Antibody Fv variants against the Kyrpidia molybdopterin synthase sulfur carrier subunit

The site on this sulfur carrier subunit of molybdopterin synthase from Kyrpidia is largely polar, with acidic and basic side chains close together among glutamines, glycines and a few hydrophobic residues. A binder must replace the water around these groups with suitable partners while finding enough nonpolar surface to rest against. All structures and effects below come from computational prediction rather than measurement, and real binding may differ.

Target sequence: MRVNVLWFAELADRMNERETVIELPEGVAVRDLRGRVGDQFGQIADLLDRCMVAINGEYAGPERVLKSGDQVAFIPPVSGG

Starting Fv: VH: EVQLQQSGAELVKPGASVKLSCTASGFTFTNYMMHWVKQRPEKGLEWIGRIVPYNGDAKYDPKFQDKATITADTSSNTAYLQLSSLTSEDTAVYYCAGLVNIPGAYWGQGTTLTVSS VL: DIQMTQSPASLSASVGETVTITCRASGNISFGLAWYQQKQGKSPQLLVYNAYELADGVPSRFSGSGSGTQYSLKINSLQPEDFGSYYCQHSYNHKATFGGGTKLEIK

In silico complex, binder last:
């Protein structure tokens, strides 16, 4: 299956793009995507554990199962929070 | 298009150190991780460790923690594996590789290290 | 740390046969499993990634399957070029672990 991953703030800067399509096995969850992204993209690996995840505009926990075509946003923490 | 070019074969004496190199082309070196893998005929493939070139962070399998040092030079797109206190057990082929489960995973051609008196 | 137990260690088969190689993980892995083929004197080459996906240029007679702690590589209708060594590899938390390998020989 394929999901659209949206990069915000420092993630977008380090990726040098606003979104990336990621291929995943069927039935994997948000935590699996986070692990895959961290293993695939070394330049953002150190930020990922602190990111919140939203799917199709709504916050999602690590157990949320992904579906093909999901838009998944990684939202890094901002200072002053 | 992606290529990992490794340094040439090495013949070294026990107790010495050696530094092997792996130069990357065809991709942005700082965007990925570089892994090092040891292969002896009887033992198959053994993961040594990896480096994140973006920040220089290295991780090692515990078996190699006191044997190997992995570094990277982002100006030359080159990763290095240094092996210290060499013994005959270090005689092997050493590979650099991109081991992430994605299309286009890639391996260097291997460097043969022989440790002999 | 996850350890991979690959079986069998060696396998003899004839051209045209179907064979299955398995890897068992010491803990649950949801994905991040790859299969490599290594011909003698050559570097390993990726066959399967994400447990199920064929790498570019890999013949459709190869397939990956499995879930949880058990994964398999199946090779249908063996060809002469399929003989060599096979390894599973798991990536997790920036670490990689290889199975012990399977030597696939003609006979």
């Amino acid at each position: 299956m394929r999901v659209n991953v949206l990069w915000f703030a420092e993630l977008a800067d380090r990726m040098n793009e606003r979104e990336t399509v990621i291929e995943l096995p069927e039935g994997v969850a948000v935590r699996d995507l986070r692990g895959r992204v961290g293993d695939q993209f070394g330049q953002i690996a150190d930020l990922l554990d602190r990111c919140m995840v939203a799917i199709n505009g709504e916050y999602a926990g690590p157990e949320r199962v992904l579906k093909s075509g999901d838009q998944v946003a990684f939202i890094p923490p901002v200072s002053g929070g | 298009e992606v290529q990992l070019q490794q340094s040439g074969a090495e013949l070294v004496k026990p107790g010495a150190s050696v530094k092997l190199s792996c130069t990357a082309s065809g991709f942005t070196f700082t965007n990925y991780m570089m892994h090092w893998v040891k292969q002896r005929p009887e033992k198959g493939l053994e993961w040594i460790g990896r480096i994140v070139p973006y920040n220089g962070d290295a991780k090692y399998d515990p078996k190699f923690q006191d044997k190997a040092t992995i570094t990277a030079d982002t100006s030359s797109n080159t990763a290095y594996l240094q092996l210290s206190s060499l013994t005959s057990e270090d005689t092997a082929v050493y590979y650099c590789a991109g081991l992430v489960n994605i299309p286009g995973a890639y391996w260097g051609q291997g460097t043969t290290l022989t440790v002999s008196s | 740390d996850i350890q991979m137990t690959q079986s069998p260690a060696s396998l003899s088969a004839s051209v045209g046969e179907t064979v299955t190689i398995t890897c068992r993980a010491s803990g649950n892995i949801s994905f991040g499993l790859a299969w490599y083929q290594q011909k003698q004197g050559k570097s390993p080459q990726l066959l399967v990634y994400n447990a199920y996906e064929l790498a570019d240029g890999v013949p459709s007679r190869f397939s990956g399957s499995g879930s949880g702690t058990q994964y398999s590589l199946k090779i249908n209708s063996l060809q002469p070029e399929d003989f060599g060594s096979y390894y599973c590899q798991h990536s997790y938390n920036h670490k990689a672990t290889f199975g012990g390998g399977t030597k696939l020989e003609i006979k």

Binder residues carry the prefix H: (heavy chain) or L: (light chain), target residues carry none, and numbering is sequential along each chain. In the starting model, the heavy chain covers Asp39, Gln40, Gly42, Gln43 and Arg14, while the light chain meets Glu23, Pro25, Asp32, Arg36 and Asp39. Each variant is compared with the parent sequence, the best design up to that point.

(1) H:Met33Asn/H:Tyr54His/L:Tyr49Lys is predicted to diminish binding sharply. In the parent, H:Met33 lies against Asp39 and Gly42, H:Tyr54 rests on Arg14 and Gln43, and the framework residue L:Tyr49 hydrogen-bonds to Glu23. The variant has no reliable modelled pose, so its contacts are unknown and no single substitution can be blamed.

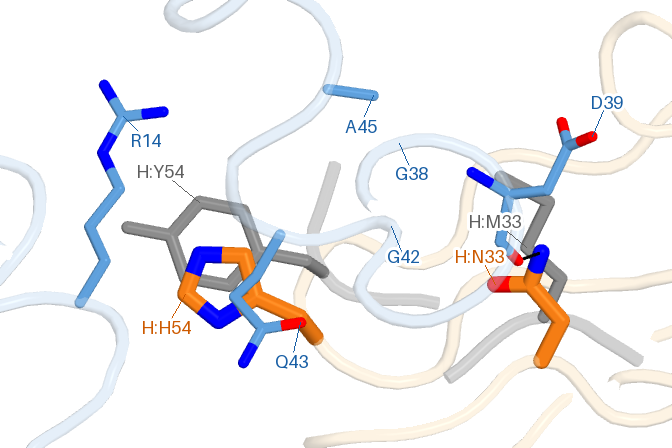
H:Met33Asn and H:Tyr54His, with old side chains in gray, new ones in orange and target residues, including Arg14, Asp39, Gly42 and Gln43, in blue. Here and below, any dashes link polar atoms that lie close in one sampled model; the discussion ignores those that don't recur across predictions.

(2) With H:Tyr32Leu/H:Val100Thr/L:Phe31Lys, predicted binding is essentially unchanged. H:Tyr32 and its replacement both only graze the target, and H:Thr100 loses most of the valine's contact with Gln40. L:Lys31 keeps the phenylalanine's contact with Pro25 but trades those with Asp32 and Arg36 for a hydrogen bond to the Glu26 backbone. Gains and losses may cancel, and the parent is retained.

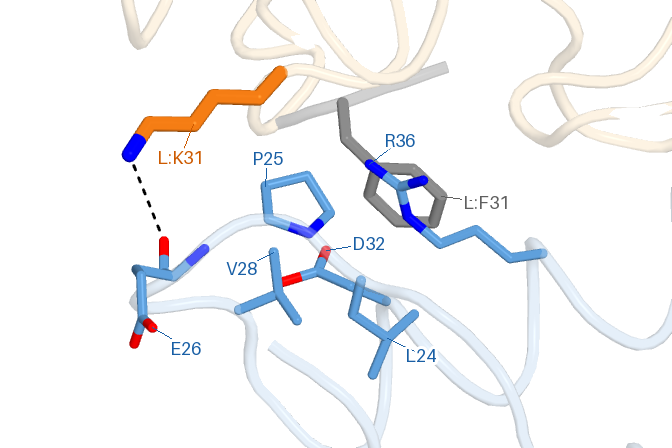
L:Phe31Lys with Pro25, Glu26, Asp32 and Arg36.

(3) L:Tyr49Met is predicted to diminish binding severely, and no dependable pose emerges. Methionine lacks both the ring and the hydroxyl that hydrogen-bonds to Glu23. Since the variant carrying lysine here also loses its pose, the starting design may depend on tyrosine specifically.

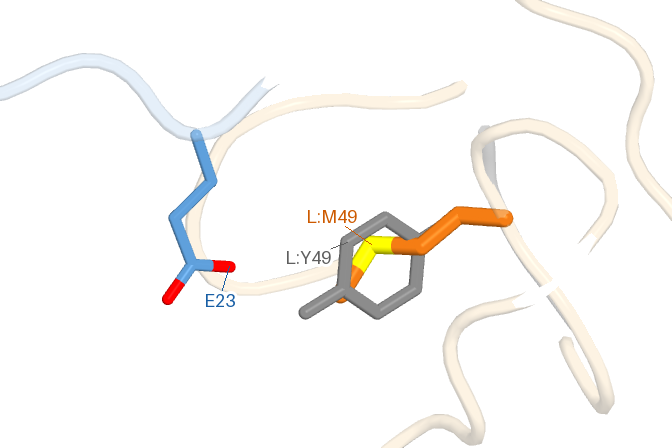
L:Tyr49Met, laid onto the parent's pose, with Glu23.

(4) L:Ser91Leu is predicted to boost binding greatly. The CDR-L3 serine scarcely reaches Asp39, whereas leucine packs against it. The L:Asn93 backbone gains a hydrogen bond to Asp39, L:His94 gains one to the Gly38 backbone, and H:Tyr32 settles against Gln40, although L:Asn50 loses its bond to the Glu23 backbone. The larger side chain probably fills a gap and helps seat the loop on the target helix. This variant becomes the parent sequence.

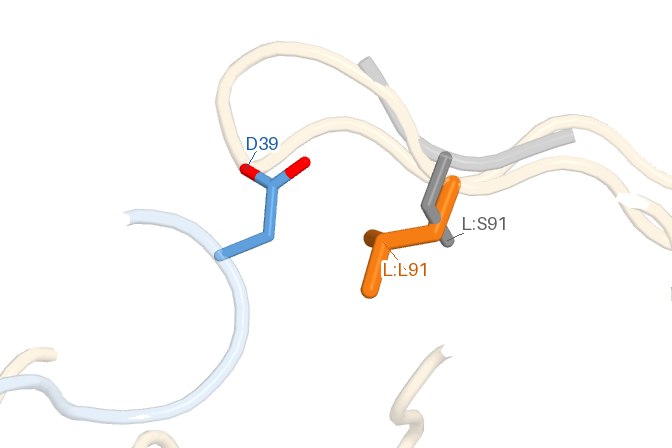
L:Ser91Leu with Asp39.

(5) For H:Val100Ser/H:Pro103Thr/L:Gly32Arg, the prediction is a boost in binding. In CDR-H3, H:Ser100 replaces nonpolar contact with a hydrogen bond to Gln40, and H:Thr103 adds another where proline had no stable contact. L:Gly32 only brushed Arg36, while L:Arg32 forms a salt bridge with Asp32, at the price of lying near the positive charge of Arg36. H:Asn101 and H:Ile102 now engage Arg36, and L:Ser30 bonds to Asp32. Better polar pairing plausibly explains the gain, but the three contributions cannot be separated. All three are carried forward.

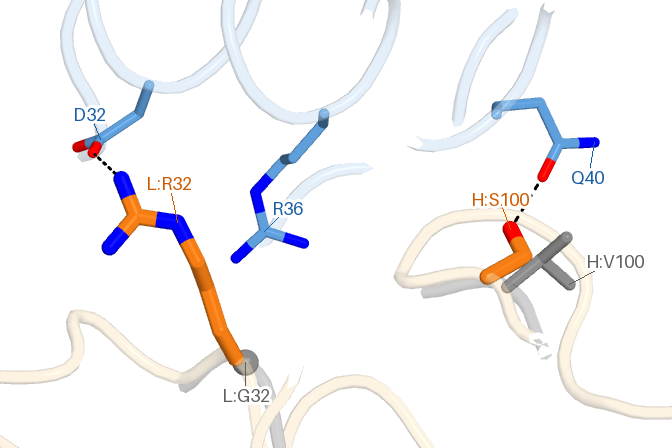
L:Gly32Arg and H:Val100Ser with Asp32, Arg36 and Gln40.

(6) L:Asn50Gln leaves predicted binding about level. Both amides lie against Pro25, but the longer glutamine hydrogen-bonds to the Glu23 backbone instead of Arg36. One bond appears to be worth about as much as the other, and the asparagine stays.

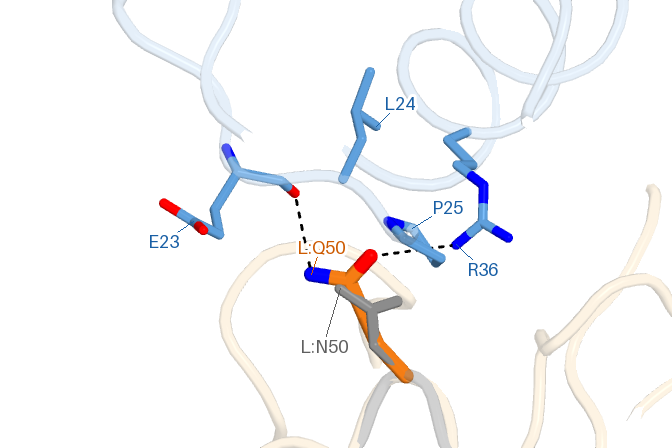
L:Asn50Gln with Glu23, Pro25 and Arg36.

(7) L:Phe31Met makes little difference to predicted binding. Methionine covers Pro25 as phenylalanine does, although the neighboring L:Ser30 loses its hydrogen bond to Asp32. The proline apparently does not need an aromatic partner. The substitution is not adopted.

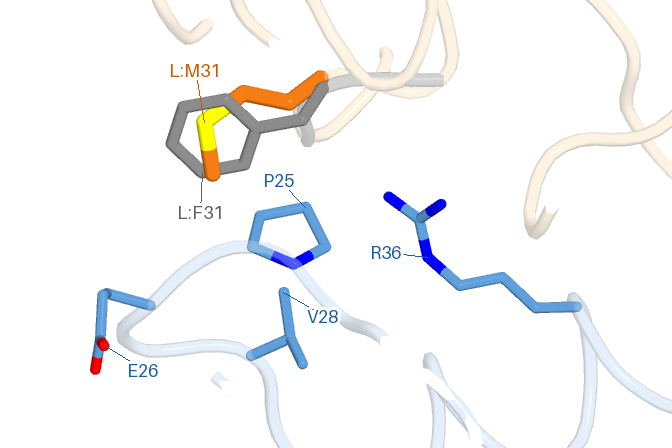
L:Phe31Met with Pro25, Val28 and Arg36.

(8) L:Phe31Gln/L:Tyr52Lys/L:Leu91Gly is predicted to diminish binding drastically, leaving no trustworthy pose. In the parent, L:Phe31 and L:Tyr52 both lie against Pro25, and the tyrosine also bonds to the Leu24 backbone. L:Leu91 touches Asp39 only lightly in this parent, but glycine removes the side chain that helped in variant 4. Any of these losses could be responsible.

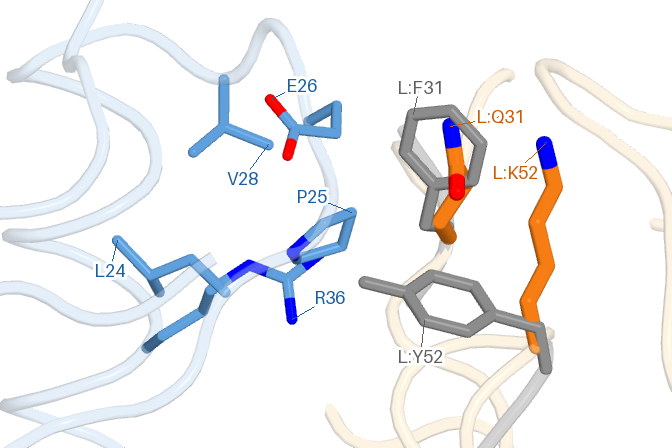
L:Phe31Gln and L:Tyr52Lys with Leu24, Pro25 and Val28.

(9) H:Tyr54Gly brings a large drop in predicted binding. The CDR-H2 tyrosine lies against Arg14 and Gln43, whose long side chains suit a flat aromatic ring, whereas glycine makes no lasting contact. Also lost are the contact of H:Tyr32 with Phe41 and the hydrogen bonds from H:Asn101 to Arg36 and L:Ser30 to Asp32. The tyrosine may therefore steady the whole interface.

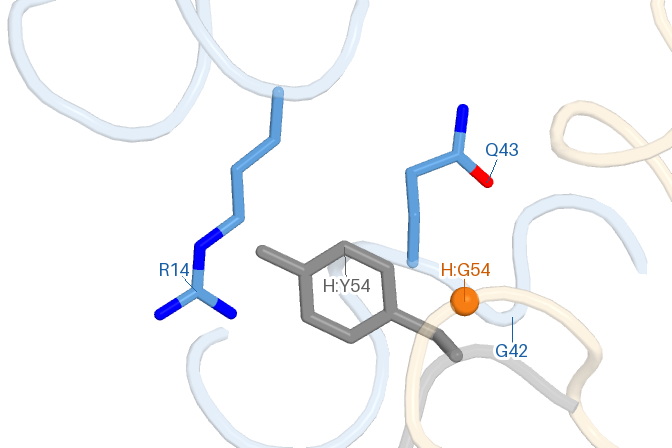
H:Tyr54Gly with Arg14, Gly42 and Gln43.

(10) Binding is predicted to diminish steeply with L:His94Asp, which cannot be placed on the target with confidence. The histidine hydrogen-bonds to the Gly38 backbone, packs against Asp39 and also bonds to Asp39 through its own backbone. Aspartate cannot normally donate a side-chain hydrogen bond and would put negative charge beside Asp39, and either feature could explain the loss.

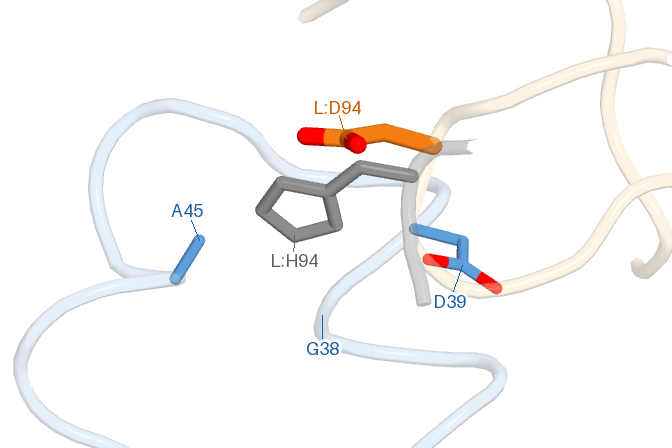
L:His94Asp with Gly38, Asp39 and Ala45.

(11) H:Met33Asn, now on its own, is predicted to diminish binding. Asparagine replaces the methionine's packing against Asp39 and Gly42 with hydrogen bonds to their backbones. H:Asn31 gains bonds to Met15, Asn16 and Gln43 but loses its backbone pairing with Gly42 and its packing on Gln43, and H:Tyr32 no longer rests on Gln40. The new bonds, which must compete with water, apparently do not make up for the altered fit of CDR-H1.

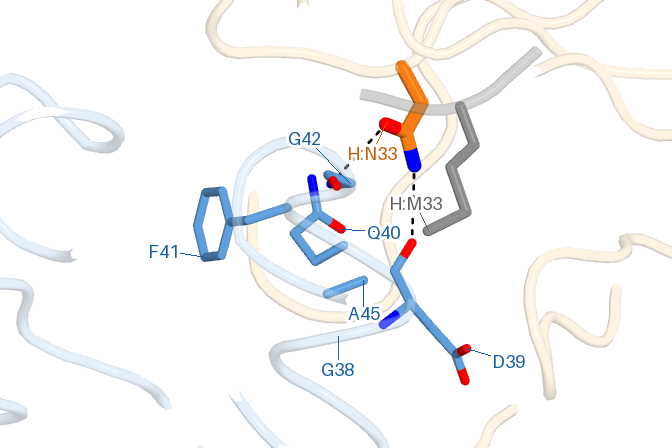
H:Met33Asn with Asp39, Gln40 and Gly42.

(12) H:Tyr32Ile is predicted to boost binding. The tyrosine lies against Gln40 and Phe41, while isoleucine only skims Gln40 and Gly42, so the contacts do not explain the gain. An effect on the shape of CDR-H1 is one possibility. The variant becomes the parent sequence.

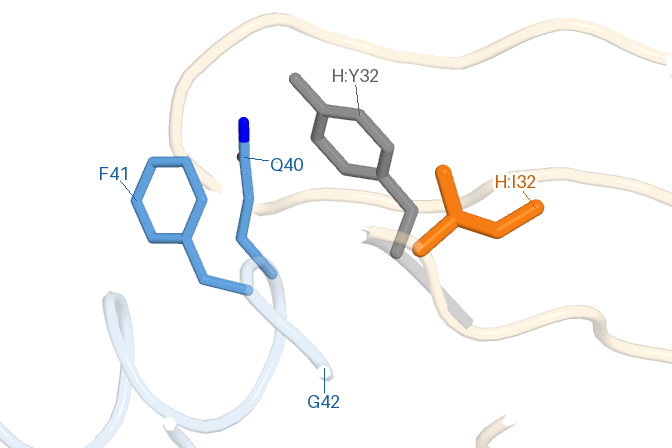
H:Tyr32Ile with Gln40, Phe41 and Gly42.

(13) H:Met33Phe diminishes predicted binding. The ring extends the methionine's contact with Asp39 and Gly42 to the whole stretch from Gly38 to Gly42, and H:Asn31 gains a hydrogen bond to Gln43. However, L:Phe31 loses its packing against Val28, as does L:Leu91 against Asp39. Taken with the asparagine result, this suggests that a slim, flexible, nonpolar side chain fits here without disturbing contacts elsewhere.

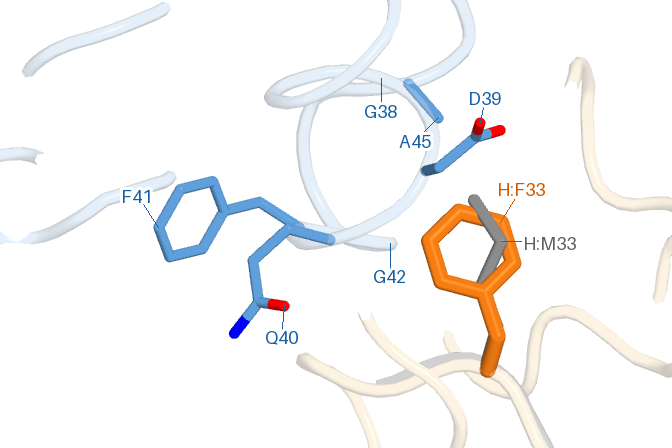
H:Met33Phe with the stretch from Gly38 to Gly42.

(14) Predicted binding hardly moves with L:Phe31Leu. Leucine keeps the contact with Pro25 but not that with Val28, and H:Thr103 loses its bond to Gln40. As with methionine, another hydrophobic side chain seems adequate beside the proline. The parent is kept.

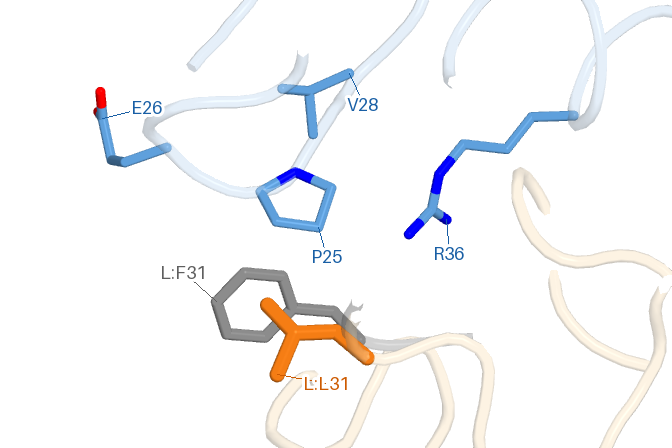
L:Phe31Leu with Pro25 and Val28.

(15) L:Asn93Val has no appreciable effect on predicted binding. This position hydrogen-bonds to Asp39 through its backbone, and valine preserves the bond, which probably explains the tolerance. L:Arg32 is no longer close to Arg36, with no evident net benefit, and the parent stands.

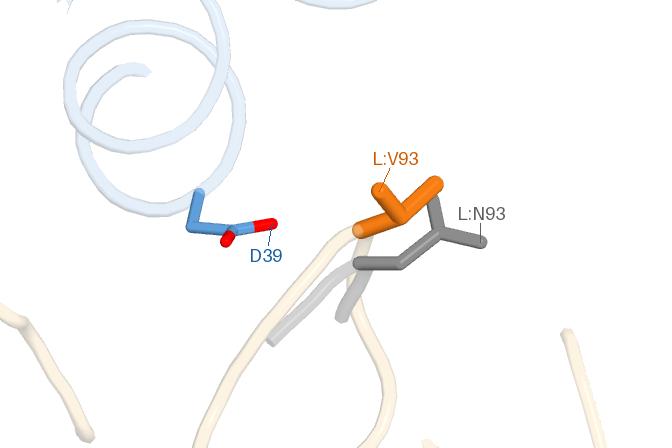
L:Asn93Val with Asp39.

The best design overall is variant 12, which carries H:Tyr32Ile/H:Val100Ser/H:Pro103Thr/L:Gly32Arg/L:Ser91Leu. It is predicted to bind far better than the starting Fv, and its interface is modelled with confidence.

Final Fv: VH: EVQLQQSGAELVKPGASVKLSCTASGFTFTNIMMHWVKQRPEKGLEWIGRIVPYNGDAKYDPKFQDKATITADTSSNTAYLQLSSLTSEDTAVYYCAGLSNITGAYWGQGTTLTVSS VL: DIQMTQSPASLSASVGETVTITCRASGNISFRLAWYQQKQGKSPQLLVYNAYELADGVPSRFSGSGSGTQYSLKINSLQPEDFGSYYCQHLYNHKATFGGGTKLEIK

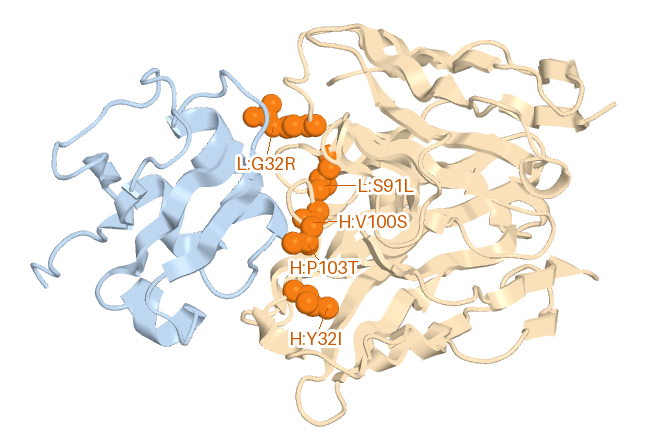
The final complex, with the target in pale blue, the binder in pale orange and side chains that differ from the start as orange spheres.

The predictions favor a binder that grips the stretch from Arg36 to Gln43 with both chains. Around Asp39, they favor the nonpolar bulk of L:Leu91, the flexible H:Met33, which also covers Gly42, and L:His94, which bonds to the Gly38 backbone. The ring of H:Tyr54 is preferred against Arg14 and Gln43, and tyrosine at L:49, facing Glu23, matters at least in the starting design. Small hydroxyl side chains at H:100 and H:103 pair with Gln40 and arginine at L:32 with Asp32, though the evidence supports these only as a set. Isoleucine outperforms tyrosine at H:32 despite making little contact.

There is more latitude beside Pro25, where L:31 accepts phenylalanine, methionine or leucine and L:50 accepts either amide, and at L:93, which binds through its backbone. The predictions argue against aspartate at L:94, glycine at H:54, methionine at L:49, and asparagine or phenylalanine at H:33, where extra hydrogen bonds or wider contact come at the expense of the surrounding interface.